Researcher: The target is a cadherin domain-containing protein from Halobacteriales, possibly just one domain of it: MGLGDNLNTNVQAGASIQGDNTDNTITISFASAQESDTVLEVTTTNAGTSDGEATLSEVGDTITFKDGAADDTSSGSASIDTDAEGLDGNTITVTITAINDDTRTVVQTKEIEL

The starting design is an 81-residue minibinder: SQKEAFKDAQDALEEAEENGLMKASGTKTADAQLKKNQQKIIKIIKDLKDEKKEKGMTQEEYNKKNAEAIRKAIEEHKKKS

Folding the sequences together gives this model.
Amino acid sequence: MGLGDNLNTNVQAGASIQGDNTDNTITISFASAQESDTVLEVTTTNAGTSDGEATLSEVGDTITFKDGAADDTSSGSASIDTDAEGLDGNTITVTITAINDDTRTVVQTKEIEL
Amino acid sequence: SQKEAFKDAQDALEEAEENGLMKASGTKTADAQLKKNQQKIIKIIKDLKDEKKEKGMTQEEYNKKNAEAIRKAIEEHKKKS
């Protein structure tokens, strides 16, 4: 219920978004999708400034953002397009957009306190 | 159906967060059990991806097994808490 409900039901996916304020990291794992060939675009925003960007191309892909570097811990096709900055000690907004057949839908928005 | 299987998987993930297996925010306390729980969810998802590739599972079959595996982890967590 709290995972960013929207009215667009033709592109749907879910991700695990987990913050670790000991290591000051955010880990996103592509958990499920309604349809195959769904891609997730992940962005991080600090104080309204978009910064980190990653692409998760299939369920099971996992990415971890850390200041000055992002770790691709996925066993698959994830990529980091832009490293995140300014994570430590801040509230970070993570936005997950699902993309299928040129349709884009924001499926999750979550605030992570680090 | 495909929509039902996806919704079930999404609901299971929400339940895991509600039951404290995952936290996005709110606590600055290092908690070894929380880190272990978070890694368990990630491992479930990764293992099911590997199984999906190996057995040629459909997305619907993956979603059903995803929901089952996550709920099992929730129940195991409840027994230990």

Where do they meet?

Modeller: Mostly along the target's strands. The binder's Phe6, in helix 1, lies against target Gln12, Ala13 and Ser32 to Gln34. Helix 2 runs from target Asp20 to Glu58, and helix 3 hydrogen-bonds to the target backbone at Ala31 and Ala33. All structures and binding outcomes here are computed predictions, not measurements.

Researcher: What do the binder substitutions K49M and Q59Y do?

Modeller: Predicted binding is about the same, so the starting design stays. In helix 2, Met49 gives up salt bridges to target Glu58 and Asp61. Binder Lys53 picks up Glu58, and Tyr59 in helix 3 adds target Glu35 and Val59, perhaps compensating.

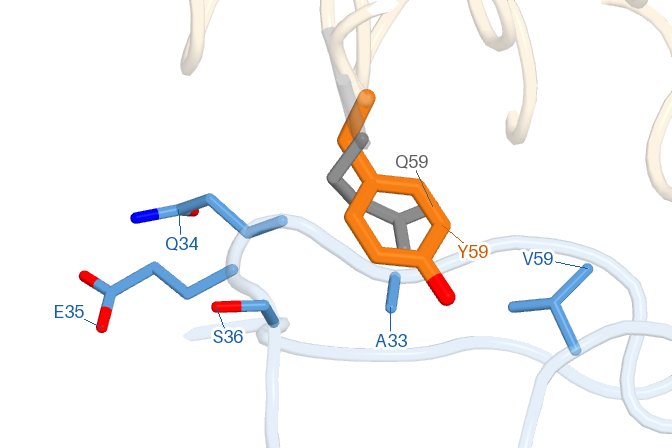
Q59Y near target Glu35 and Val59, with the old side chain gray, the new one orange and target residues blue. Throughout, dashed lines are the polar contacts of just the one model drawn; a bond that most other predictions lack is treated as absent in the text.

Researcher: And F6I with E17T, in helix 1?

Modeller: That variant is far less likely to bind, by the model, and has no reliable placement. Losing Phe6's broad aromatic packing, Glu17's salt bridge to target Lys110, or both could be responsible.

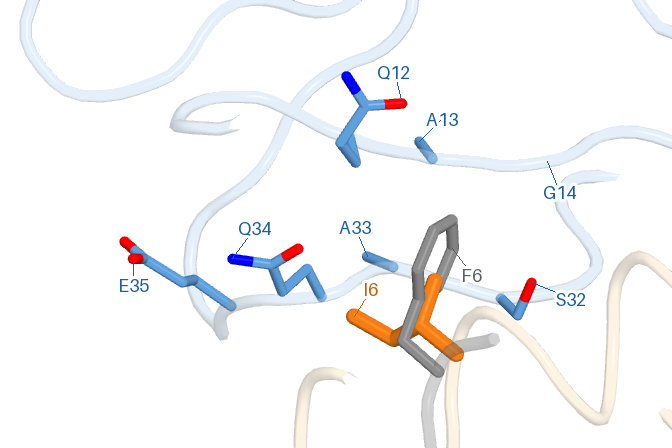
F6I laid onto the earlier pose, near target Gln12, Ala13 and Gln34.

Researcher: What about E14I and M22Y?

Modeller: Expected binding hardly moves. Binder position 14 makes no lasting target contact either way, and Tyr22, in the loop after helix 1, rests on target Gln18 as methionine does.

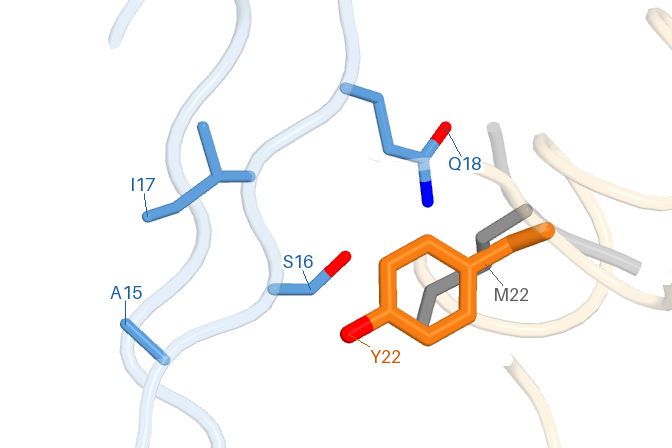
M22Y beside target Ser16 and Gln18.

Researcher: How do I42H and Q59R fare?

Modeller: They are predicted to destabilize the complex greatly, leaving its arrangement uncertain. Beforehand, binder Ile42 touches target Thr27, and binder Gln59 meets target Ala33 and Ser36. A polar ring or a positive charge may suit those spots poorly.

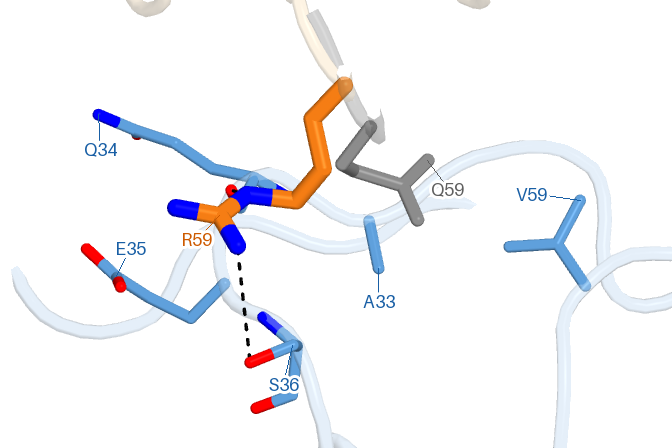
Q59R near target Ala33 and Ser36.

Researcher: And A9N with Q59M?

Modeller: This is expected to be a stronger binder, and becomes the best design so far. Where Ala9 only grazes target Ser32, Asn9 packs against it and hydrogen-bonds to the target's Ala31 backbone. Met59 keeps target Ala33 and trades Ser36 for Glu35 and the hydrophobic Val59. Either substitution could supply the gain.

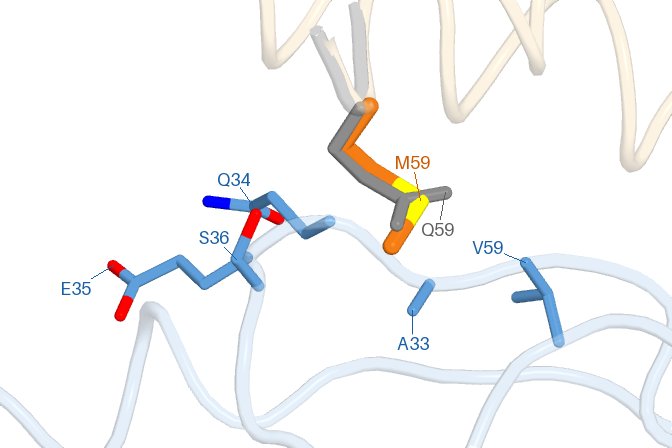
Q59M among target Ala33, Glu35 and Val59.

Researcher: From there, what about I45T and N66R?

Modeller: They are predicted to diminish binding. Ile45 in helix 2 covers target Ala31, whereas Thr45 merely brushes target Phe30 and Gly60. Arg66 reaches Ala31 from helix 3, but binder Leu13 leaves it, so lost hydrophobic cover is a plausible cause.

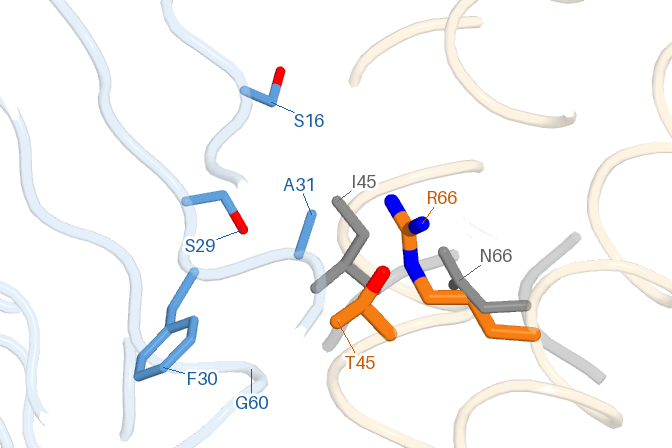
I45T and N66R around target Phe30, Ala31 and Gly60.

Researcher: And I45K with Y62E?

Modeller: The result is a far poorer predicted binder, with no dependable pose. Both original residues touch target Ala31, and Tyr62 also hydrogen-bonds to its backbone. Burying charges there is probably costly.

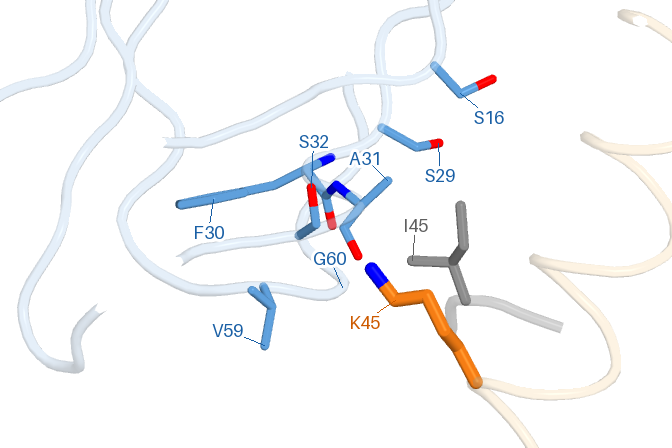
I45K laid onto the earlier pose, near target Ala31 and Val59.

Researcher: What happens with N9Y and Q10Y?

Modeller: By the model, binding becomes much less likely, and no convincing placement emerges. The original amides hydrogen-bond to target Ala31 and Ser32, and two bulky rings may not fit in their place.

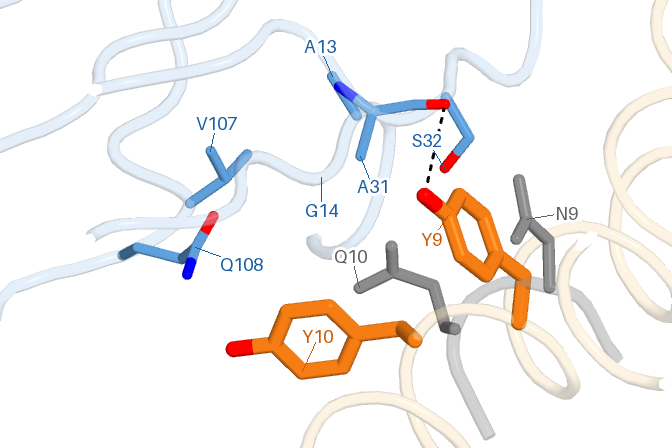
N9Y and Q10Y near target Ala31 and Ser32.

Researcher: How about S25D and Q38A?

Modeller: Predicted binding holds level. In the loop, Asp25 loses serine's hydrogen bond to the target's Glu111 backbone. In helix 2, Ala38 still touches target Gln18 but drops hydrogen bonds to it and Gly19. Those bonds appear dispensable.

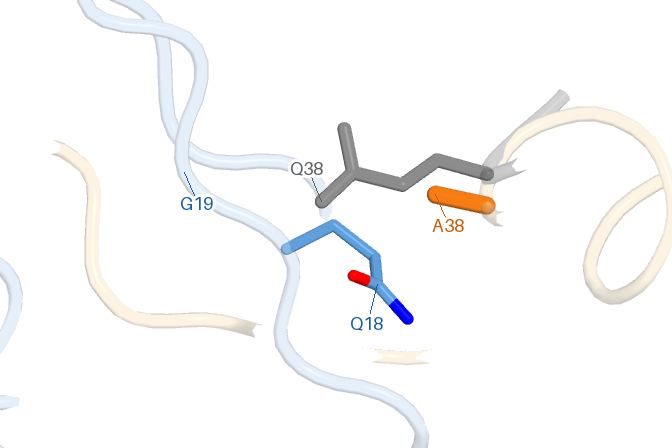
Q38A beside target Gln18 and Gly19.

Researcher: And K23A with K49G?

Modeller: The pair is predicted to boost binding and is carried forward. Ala23 keeps a backbone hydrogen bond to target Lys110 but loses the bond to Glu113. Gly49 gives up the salt bridges to target Glu58 and Asp61. Meanwhile, binder Thr29 gains target Gly19 and Asn21, and binder Ile45 gains target Ser29. Shedding long side chains may let neighbours settle closer.

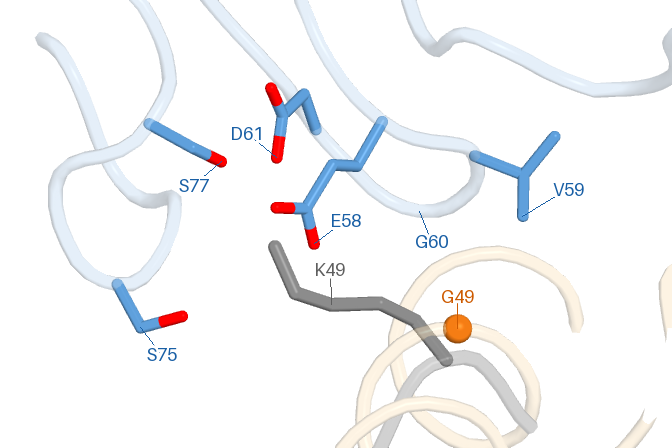
K49G opposite target Glu58 and Asp61.

Researcher: What do M22I and Q38G give?

Modeller: An equally good predicted binder, so neither is kept. Met22 only skims target Ser16, while Ile22 packs against target Gln18 and Gly38 nearly lets go of it. The effects may cancel.

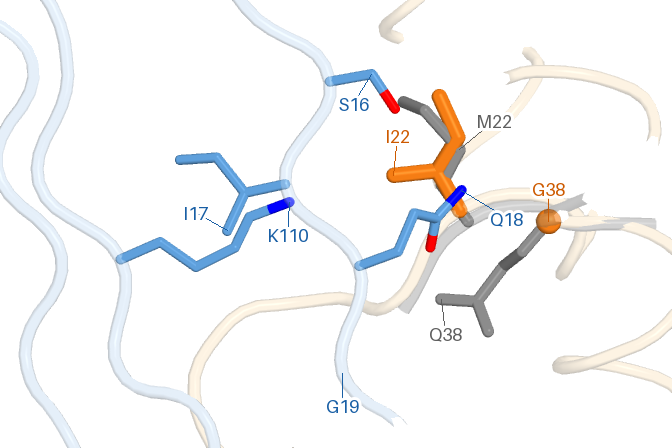
M22I and Q38G around target Gln18.

Researcher: And S25E with K46F?

Modeller: The complex is predicted to be about as stable. Glu25 retains serine's contacts with target Lys110 and Glu111, though it brings a like charge near the latter. Phe46, in helix 2, simply exchanges target Thr73 for Ser74.

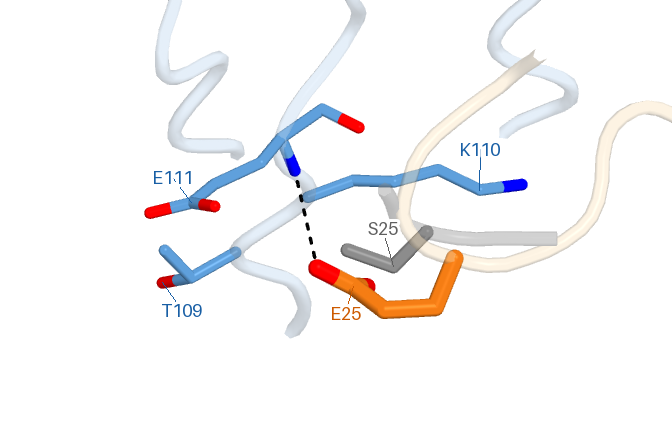
S25E beside target Lys110 and Glu111.

Researcher: What about Q2P and T29L?

Modeller: Binding is about as likely, by the model. Pro2 loses glutamine's hold on target Gln34. Leu29 leaves target Gly19 but hydrogen-bonds to Asn21 through its own backbone. New packing of binder Lys28 against target Asn21 and Glu113 may offset the losses.

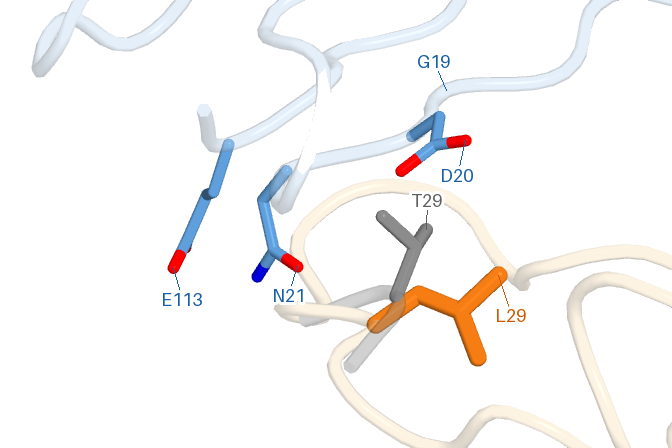
T29L near target Gly19 and Asn21.

Researcher: How do Q38L and G49R do?

Modeller: This variant is expected to be a weaker binder. Leu38 stays on target Gln18, and Arg49 makes salt bridges to target Glu58 and Asp61, which glycine cannot. However, binder Thr29, Ile42 and Ile45 lose contacts with target Asn21, Thr27 and Ser29, respectively. Accommodating arginine may disturb the wider fit.

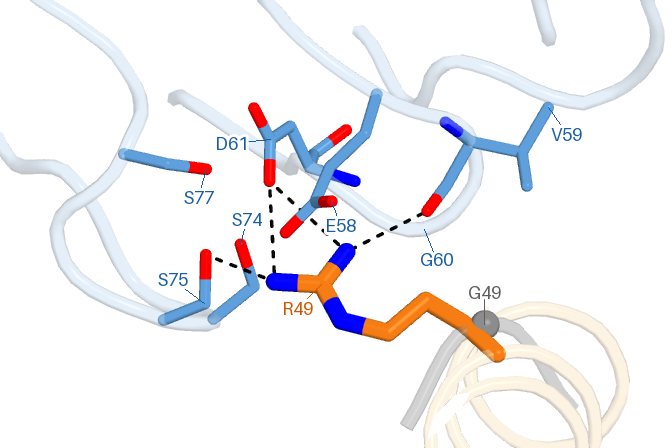
G49R facing target Glu58, Asp61 and Ser75.

Researcher: And F6E with K35P?

Modeller: They are predicted to diminish binding sharply. Glu6 hydrogen-bonds to target Ser32 but lacks the ring's packing against target Val11 to Ala13. Pro35 loses the salt bridge to target Asp20 and may also strain helix 2.

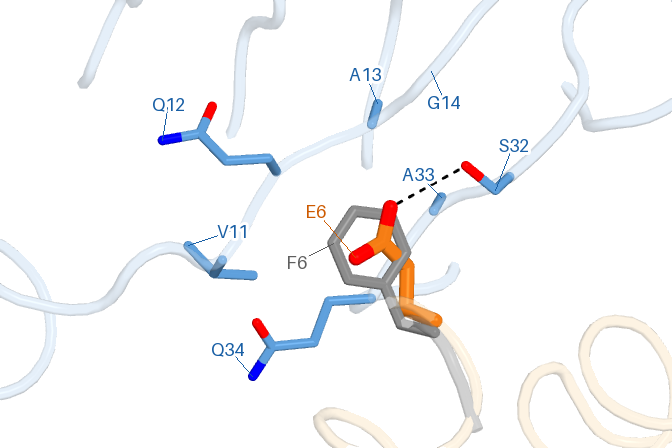
F6E among target Gln12, Ala13 and Ser32.

Researcher: What about S25T and G49L?

Modeller: That makes a much poorer predicted binder. Thr25 keeps target Lys110 but loses the hydrogen bond to Glu111, and Leu49 meets target Glu58. Binder Asn9 and Ala23 also lose their hydrogen bonds to the target. Since position 25 tolerates other substitutions, bulk at 49 is the likelier cause, though it isn't isolated.

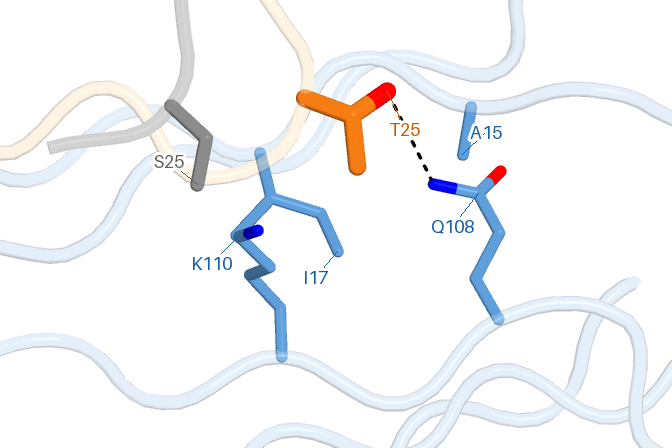
S25T near target Lys110, with the old binder laid onto the new pose.

Researcher: And M22I with S81Q?

Modeller: These are predicted to stabilize the complex, and both are kept. Ile22 again replaces a glancing contact at target Ser16 with packing against Gln18, while the binder's terminal residue has no steady contact before or after. That points to the branched, hydrophobic isoleucine, perhaps helped by retaining binder Gln38.

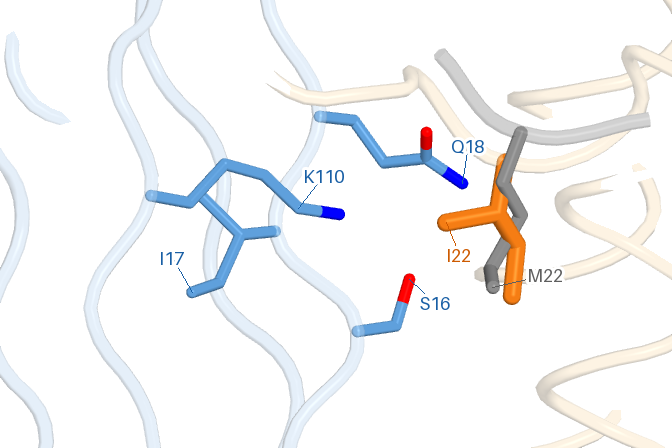
M22I beside target Ser16 and Gln18.

Researcher: Which design is best overall?

Modeller: The one carrying A9N, M22I, K23A, K49G, Q59M and S81Q. It has a confidently modelled interface and is expected to be a far stronger binder than the start: SQKEAFKDNQDALEEAEENGLIAASGTKTADAQLKKNQQKIIKIIKDLGDEKKEKGMTMEEYNKKNAEAIRKAIEEHKKKQ

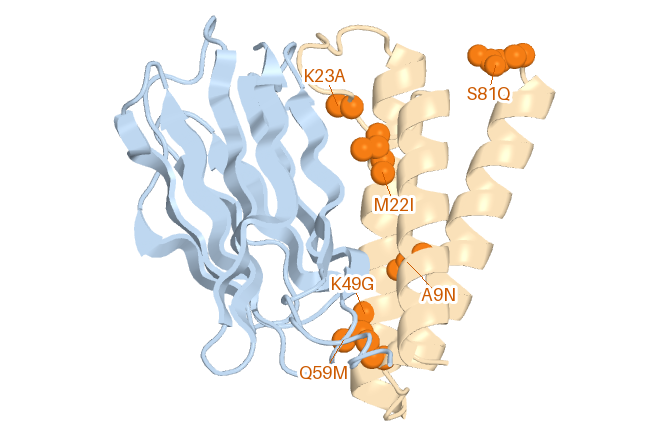
The final complex, with the target pale blue, the binder pale orange and side chains that differ from the start as orange spheres.

Researcher: So what does this target want from a binder?

Modeller: The substitutions come in pairs, so individual roles are inferences. The predictions favor close cover of target Ala31 to Gln34, using the binder's aromatic Phe6 and Tyr62, hydrophobic Ile45 and Met59, and hydrogen-bonding amides at 9 and 10. Alanine offers only a methyl group, so it makes sense to pack around it and bond to its backbone.

They also favor binder isoleucines at 22 and 42 against target Gln18, small residues at binder 23 and 49, and keeping binder Glu17 and Lys35 opposite target Lys110 and Asp20. Binder positions 25 and 38 look more forgiving.

The predictions argue against charges at binder 6, 45, 59 and 62, bulky rings at 9 and 10, proline at 35, and a long side chain at 49, even one that adds salt bridges.